Nanobody variants against a bacterial winged helix-turn-helix regulator

The target is a bacterial winged helix-turn-helix transcriptional regulator.

Target sequence: MDVVRVYKCLCDVQRLRILNLLREGPLCVCHLMEILEADQVKMSKQLQYMKKLGMLEVERVAQWRIYRIATPTNPLVEENLRCLQDCGPEDLRFAEDLRKRKEVLARSDEGVVSACCASCSE

Starting nanobody, numbered sequentially along the chain: QVQLVESGGGLVQPGGSLRLSCAASGFTFSIYNMTWVRQAPGKGPEWIATILYFGRAYYADSTKGRFTISRDNAKNTLYLQMTSLKPEDTALYYCARNDGIYYEDTDFDYRGPGTQVTVSS

This is the structural model for those sequences.
């Protein structure tokens, strides 16, 4: 992965917020849209871009698309995830994103993968 | 229902080694970050280590270099390998499932009852 292309991708608040959220576990597109208050077209483009660079992976579970941090994880992405962890408590945006993540996942008793996508379909 | 059950604690001499296990059930283990916490009598809880669902691990300074957190997603099991044990490592050790909280937290909704580790001559 080209170092410059990685940093160009990470030089964006929404993509950093996506990484911060996915550090805590996989999420479906619908939950990312809700937490980040983004429309489907914009969210899909951001996720595909990050996937194309090898930062994220997608898994299909029936009709659902679940995004996660790619494995093996690029060392540059790992270091930036650590930076987000260290800076997150001081930036209310990242802290609020994690609070919303907890609330969104608590609304379902089926587990993250299935419940995320079921919520989106309704 | 989420269940976490620790095992592998016991009495060990200073300088010894011990491997703790945490058996998980009732949730999809492979997609959750997992944490070890310890609590000595009369003290507050102390964060020890967190392992992320994709494999990256973080450690408290007090145990860095001596303890190794790992996971086996096929067996739904979390591990803590402890070496060079000291009397000050004596504590109740428990595992916890992270629910979107920063990895150095010690207040978890889902944790096990713990396994006692005692380091003495």
């Amino acid at each position: 992965m080209d170092v410059v292309r990685v940093y160009k991708c990470l030089c964006d608040v929404q993509r950093l917020r996506i990484l911060n959220l996915l550090r805590e576990g996989p999420l479906c597109v619908c939950h990312l849209m809700e937490i980040l208050e983004a429309d489907q077209v914009k969210m899909s483009k951001q996720l595909q871009y990050m996937k194309k660079l090898g930062m994220l992976e997608v898994e299909r579970v029936a009709q659902w698309r679940i995004y996660r941090i790619a494995t093996p994880t690029n060392p540059l992405v790992e270091e930036n995830l650590r930076c987000l962890q260290d800076c997150g408590p001081e930036d209310l945006r990242f802290a609020e994103d994690l609070r919303k993540r907890k609330e969104v996942l608590a609304r379902s008793d089926e587990g993250v993968v299935s419940a995320c996508c079921a919520s989106c379909s309704e | 229902q989420v269940q976490l059950v620790e095992s592998g604690g016991g009495l060990v001499q200073p300088g010894g080694s011990l491997r703790l296990s945490c058996a998980a059930s009732g949730f999809t283990f492979s997609i959750y970050n997992m944490t070890w916490v310890r609590q000595a009598p009369g003290k507050g809880p102390e964060w020890i280590a967190t392992i992320l669902y994709f494999g990256r691990a973080y450690y408290a300074d007090s145990t860095k270099g001596r303890f190794t957190i790992s996971r086996d997603n096929a067996k739904n099991t979390l591990y803590l390998q402890m070496t060079s044990l000291k009397p000050e490592d004596t504590a109740l050790y428990y595992c916890a499932r992270n629910d979107g909280i920063y990895y150095e937290d010690t207040d978890f909704d889902y944790r096990g009852p713990g396994t006692q580790v005692t380091v003495s001559s």

All structures and outcomes described here are computed predictions, not laboratory measurements.

1. What happens on swapping the binder's phenylalanine 54 to tyrosine, at a CDR2 position resting against target Ile69, Thr73 and Leu81? Computed binding goes up, and this variant becomes the working design. On the target, Tyr54 keeps Ile69 and Thr73, trades Leu81 for Arg23 and Glu78, and hydrogen-bonds to Glu78. The added hydroxyl probably helps by giving that acid a partner, though neighboring binder residues also gain contacts.

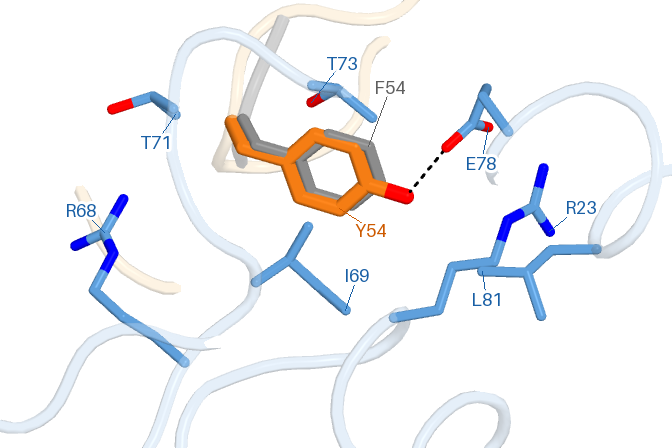
Phenylalanine 54 (gray) to tyrosine (orange), with target residues including Arg23, Ile69 and Glu78 in blue. Only one of the repeated predictions is pictured each time, with dashes for its possible hydrogen bonds; only those that persist from model to model count as bonds in the text.

2. Binder Tyr54 now touches target Arg23, Ile69, Thr73 and Glu78. In CDR3, Gly100 grazes target Glu24 and Leu98, and Tyr102 meets target Gln85 and Pro89. What follows from swapping tyrosine 54 to arginine, glycine 100 to phenylalanine and tyrosine 102 to phenylalanine? The combination is predicted to destabilize the complex severely and is dropped. No reliable binding geometry emerges. Crowding at position 100 is plausible, but the swaps cannot be judged separately.

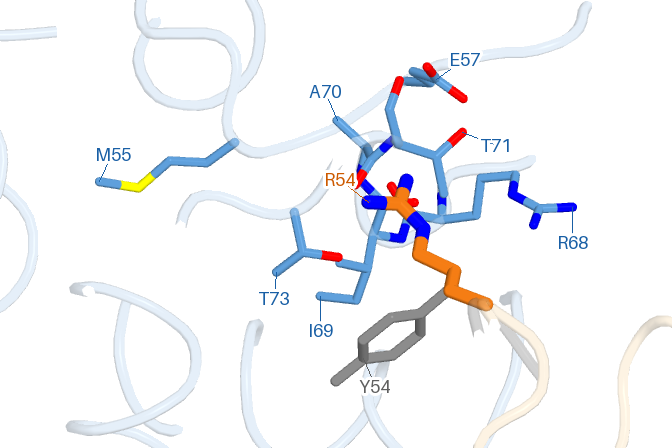
Tyrosine 54 to arginine, overlaid on the earlier pose near target Arg68, Ile69 and Thr73.

3. Binder Tyr54 and Gly100 start from those same contacts, while Tyr103 leans on target Gln85. How does a variant fare with tyrosine 54 to serine, glycine 100 to isoleucine and tyrosine 103 to lysine? It is a far poorer predicted binder, so the working design stands. Its placement is too uncertain to assign contacts; losing two rings and enlarging the glycine could each contribute.

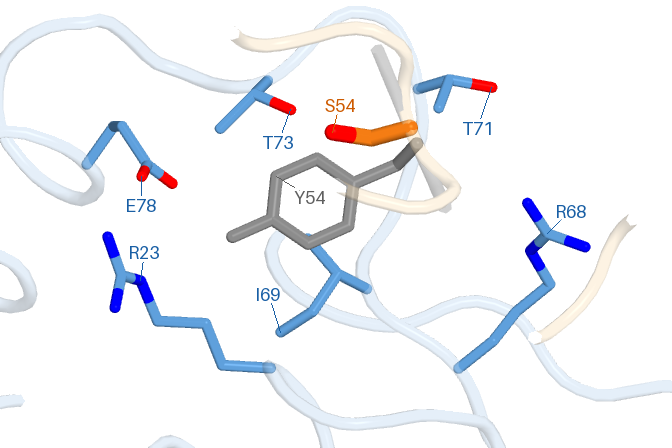
Tyrosine 54 to serine, overlaid on the earlier pose near target Arg23, Ile69 and Glu78.

4. Binder Tyr54 hydrogen-bonds to target Glu78, Arg56 touches target Glu78 and forms a salt bridge with Glu79, and Ile101 skims target Glu24 and Gln85. What comes of swapping tyrosine 54 to phenylalanine, arginine 56 to glutamine and isoleucine 101 to leucine? Together they are predicted to boost binding, and all three enter the working design. Phe54 contacts target Arg23, Ile69 and Leu81, Gln56 hydrogen-bonds to the backbone of target Glu78, and Leu101 reaches target Leu98. Since tyrosine earlier beat phenylalanine, the gain likely comes from the other swaps, perhaps through better hydrophobic packing or less positive charge near target Arg82.

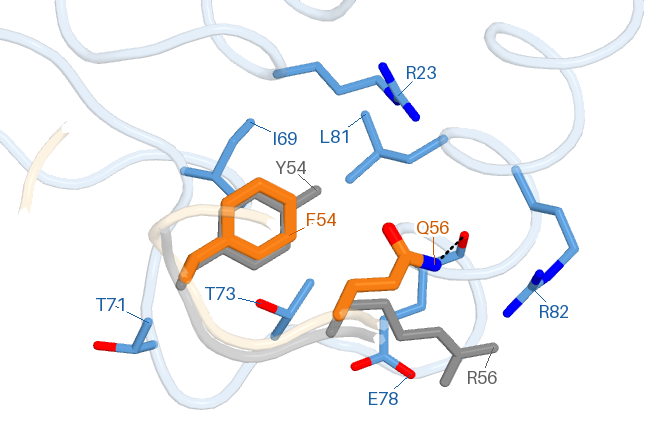
Tyrosine 54 to phenylalanine and arginine 56 to glutamine, with target Arg23, Ile69, Glu78, Leu81 and Arg82.

5. Glu104, in the binder's CDR3, has no lasting contact with the target. What does swapping glutamate 104 to lysine do? It is expected to enhance affinity and is carried forward. Lys104 has no steady partner either, so contacts do not explain the gain. The charge reversal might act through longer-range electrostatics or the loop's shape.

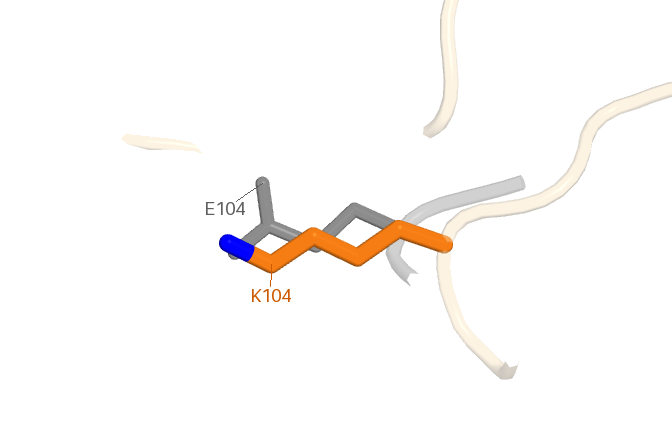
Glutamate 104 to lysine, with no target residue close enough to show.

6. In CDR1, Ile31 lies against target Pro26 and Val112. How does the complex respond to swapping isoleucine 31 to aspartate? Computed binding goes down sharply, and isoleucine stays. The variant has no dependable modelled position. Proline and valine offer a nonpolar surface, which probably cannot repay the cost of stripping water from a carboxylate.

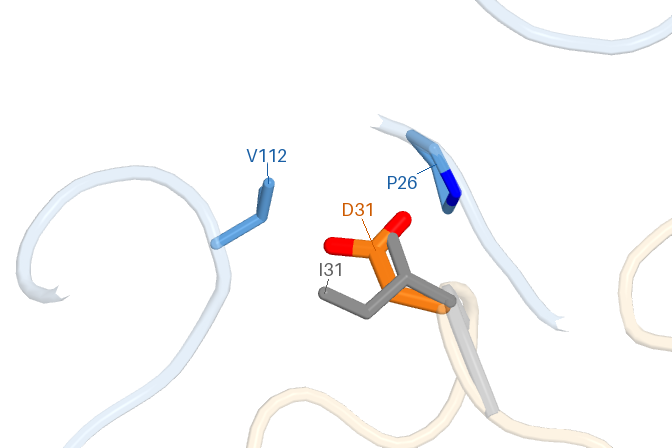
Isoleucine 31 to aspartate, overlaid on the earlier pose beside target Pro26 and Val112.

7. Tyr53 in CDR2 nestles among target Leu22, Glu24, Gly25, Pro26, Arg68 and Ile69, hydrogen-bonding to the backbones of Leu22 and Ile69. What is the effect of swapping tyrosine 53 to arginine? The swap is predicted to diminish binding greatly and is set aside. No trustworthy arrangement of the complex results. Arginine can donate hydrogen bonds, but it likely cannot reproduce the ring's fit, and it would bring positive charge near target Arg68.

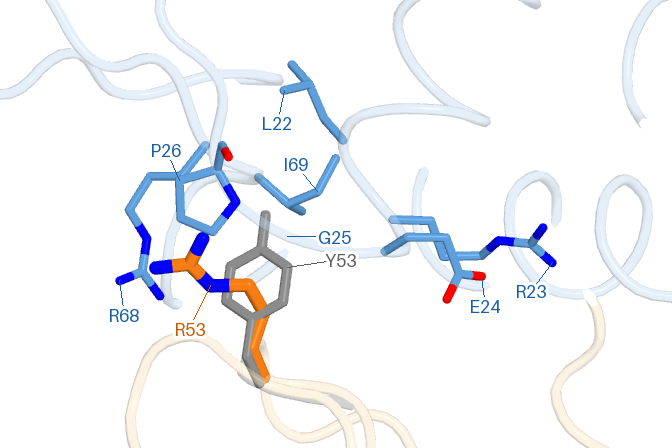
Tyrosine 53 to arginine, overlaid on the earlier pose among target Leu22, Pro26, Arg68 and Ile69.

8. Binder Gly100 only brushes target Glu24, Leu98 and Arg101. What results from swapping glycine 100 to methionine? This is expected to reduce affinity substantially, so glycine remains. Met100 makes just glancing contact with target Glu24 and Lys102. Meanwhile target Lys102 loses its salt bridge to binder Asp99 and its packing with Leu101, and binder Ile31 leaves target Val112. The larger residue seems to displace its neighbors, or the loop may need glycine's backbone freedom.

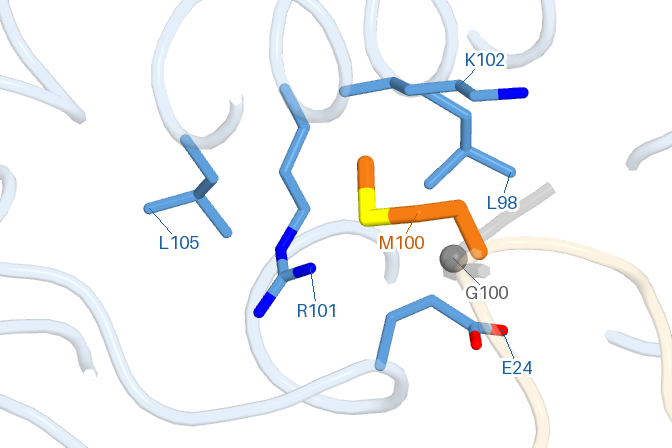
Glycine 100 to methionine, with target Glu24, Leu98, Arg101 and Lys102.

9. Binder Phe54 touches target Arg23, Ile69 and Leu81, the backbone of Ala57 hydrogen-bonds to target Arg82, and Leu101 rests on target Leu98 and Lys102. What about swapping phenylalanine 54 to leucine, alanine 57 to tryptophan and leucine 101 to tyrosine? The result is a much poorer predicted binder and is not kept. It cannot be placed reliably on the target. Either new ring might crowd the interface, and leucine might underfill position 54, but no single swap can be blamed.

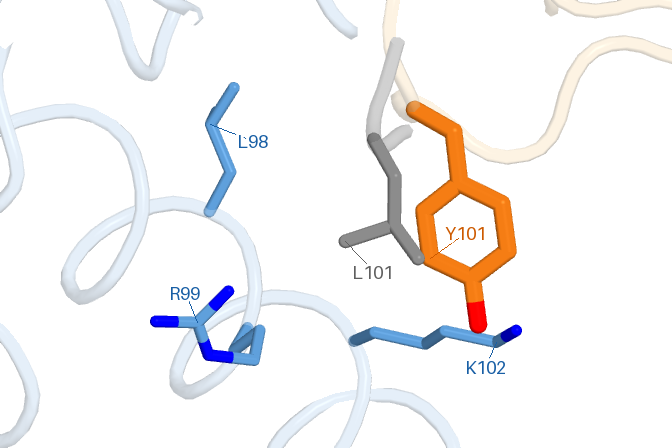
Leucine 101 to tyrosine, overlaid on the earlier pose near target Leu98, Arg99 and Lys102.

10. How does swapping the binder's tyrosine 103 to leucine play out, given that the ring sits against target Gln85? Computed binding is about the same, and the working design keeps tyrosine. Leu103 also meets Gln85, while binder Asp99 gains packing and Asp109 a salt bridge with target Lys102. This position apparently does not require an aromatic ring.

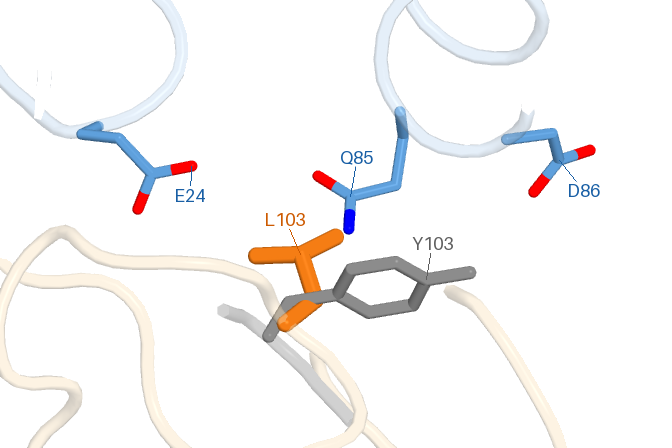
Tyrosine 103 to leucine, with target Glu24, Gln85 and Asp86.

11. Phe27 in CDR1 makes no sustained target contact. What follows from swapping phenylalanine 27 to arginine? Expected affinity holds roughly level, and the swap is not adopted. Arg27 also stays clear of the target, which probably explains why such different chemistry is tolerated.

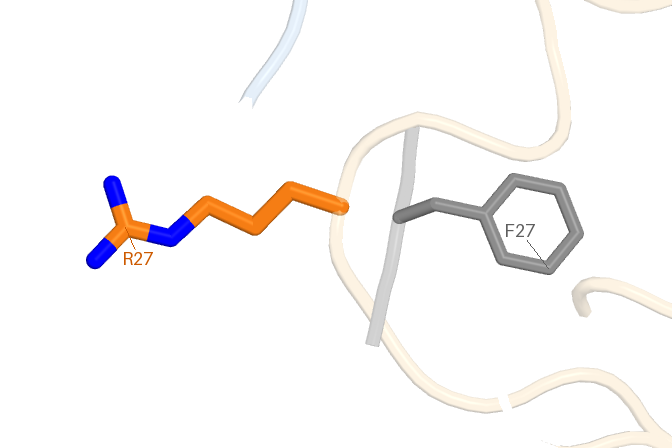
Phenylalanine 27 to arginine, with the old binder overlaid on the new pose and no target residue nearby.

12. Binder Gln56 lies against target Glu78 and Arg82 and hydrogen-bonds to the Glu78 backbone. What does swapping glutamine 56 to asparagine do? The predicted stability of the complex hardly changes, so glutamine stays. Asn56 still touches and hydrogen-bonds to Glu78. Binder Leu52, Tyr53 and Ala57 lose contacts with target Arg23, Leu22 and Arg82, respectively, while binder Asp99 and Asp109 gain contacts with target Lys102. These shifts may offset each other.

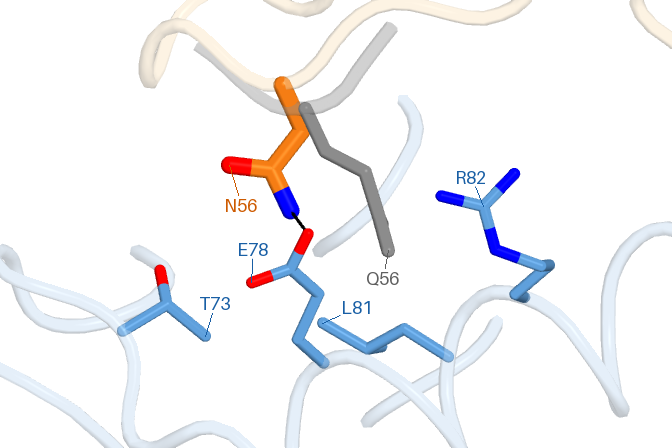
Glutamine 56 to asparagine, with target Thr73, Glu78, Leu81 and Arg82.

13. Tyr58 in CDR2 rests on target Arg82 and Gln85. How does a variant with tyrosine 58 to threonine compare? It is a similar predicted binder, and the working design is unchanged. Thr58 hydrogen-bonds to Arg82, and binder Asp99 gains packing with target Lys102, possibly making up for the missing ring.

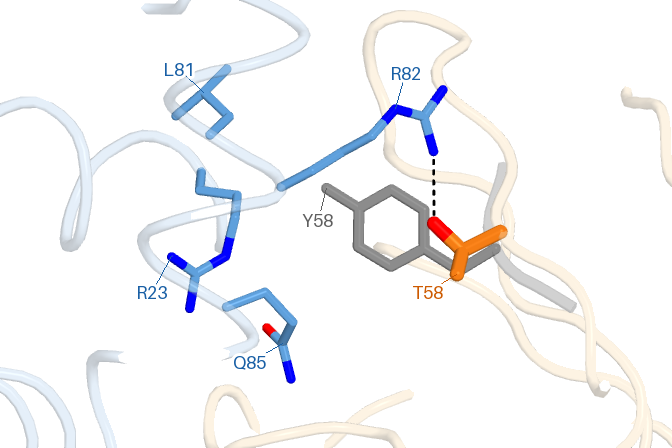
Tyrosine 58 to threonine, with target Arg23, Leu81, Arg82 and Gln85.

14. What happens on swapping the binder's phenylalanine 27 to lysine, where the ring has no steady target partner? Computed binding stays about where it was, and phenylalanine is retained. Lys27 finds no partner either, again suggesting a tolerant position. Elsewhere, binder Tyr103 gains a hydrogen bond to target Asp86, and binder Ile31 loses touch with target Val112.

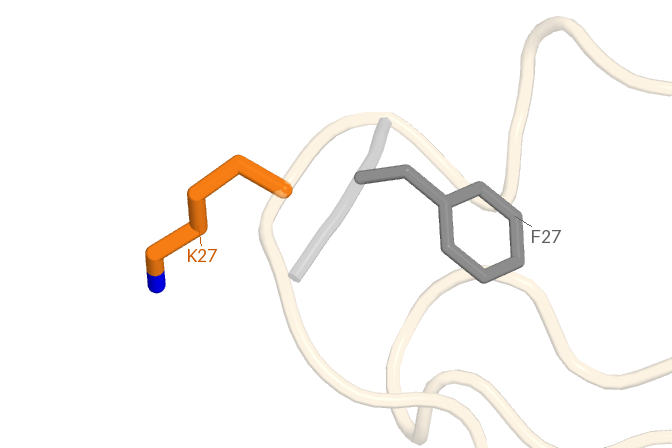
Phenylalanine 27 to lysine, with the old binder overlaid on the new pose and no target residue nearby.

15. Binder Leu101 sits against target Leu98 and Lys102. What is the effect of swapping leucine 101 to histidine? The swap is predicted to destabilize the complex, so leucine stays. His101 only grazes target Glu24 and Lys102, and the salt bridge from binder Asp99 to Lys102 disappears. A flat, polar ring probably suits Leu98 and the lysine's hydrocarbon stem less well than leucine does.

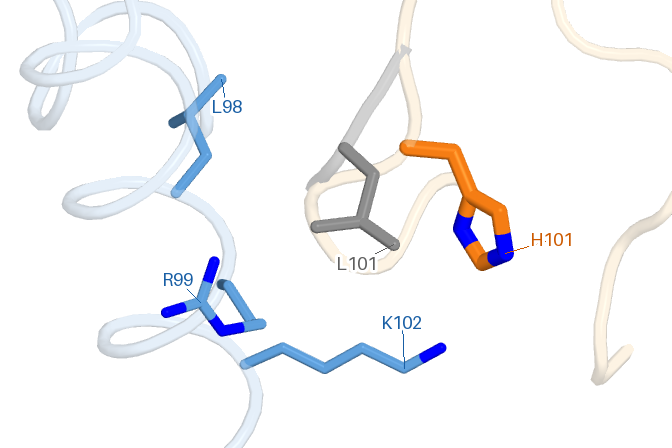
Leucine 101 to histidine, with target Leu98, Arg99 and Lys102.

The best design overall is variant 5, a far better predicted binder than the start. It carries arginine 56 to glutamine, isoleucine 101 to leucine and glutamate 104 to lysine, with position 54 back at phenylalanine.

Final sequence: QVQLVESGGGLVQPGGSLRLSCAASGFTFSIYNMTWVRQAPGKGPEWIATILYFGQAYYADSTKGRFTISRDNAKNTLYLQMTSLKPEDTALYYCARNDGLYYKDTDFDYRGPGTQVTVSS

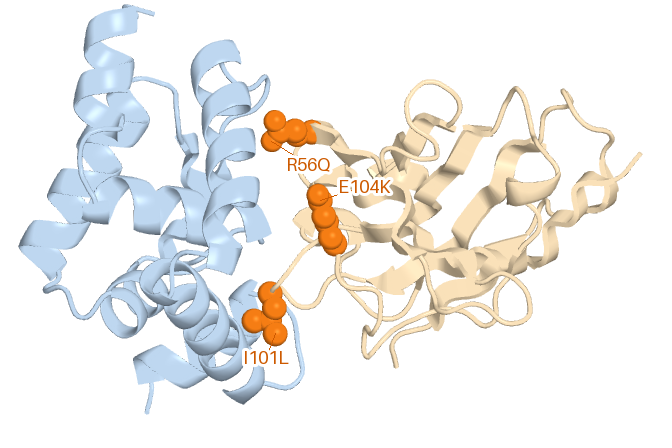
The whole final complex, with the target pale blue, the binder pale orange and side chains that differ from the start as orange spheres.

The predictions favor a binder anchored by CDR2, with Tyr53 bonding to the target backbone at Leu22 and Ile69 and an aromatic residue at 54 against target Ile69. Tyrosine wins the only direct comparison at 54, although the best design has phenylalanine. Either neutral amide serves at 56, beside target Glu78. In CDR1, they favor nonpolar Ile31 against target Pro26 and Val112; binder Asn33 hydrogen-bonds to target Arg23 and Glu24 but is never varied. In CDR3, they favor glycine at 100 and leucine at 101, with Asp99 paired to target Lys102, and lysine over glutamate at 104.

Binder positions 27, 58 and 103 tolerate the single swaps tried, without predicted gain. The changes to avoid, according to the predictions, are an acid at 31, arginine at 53, histidine at 101 and a bulky side chain at 100.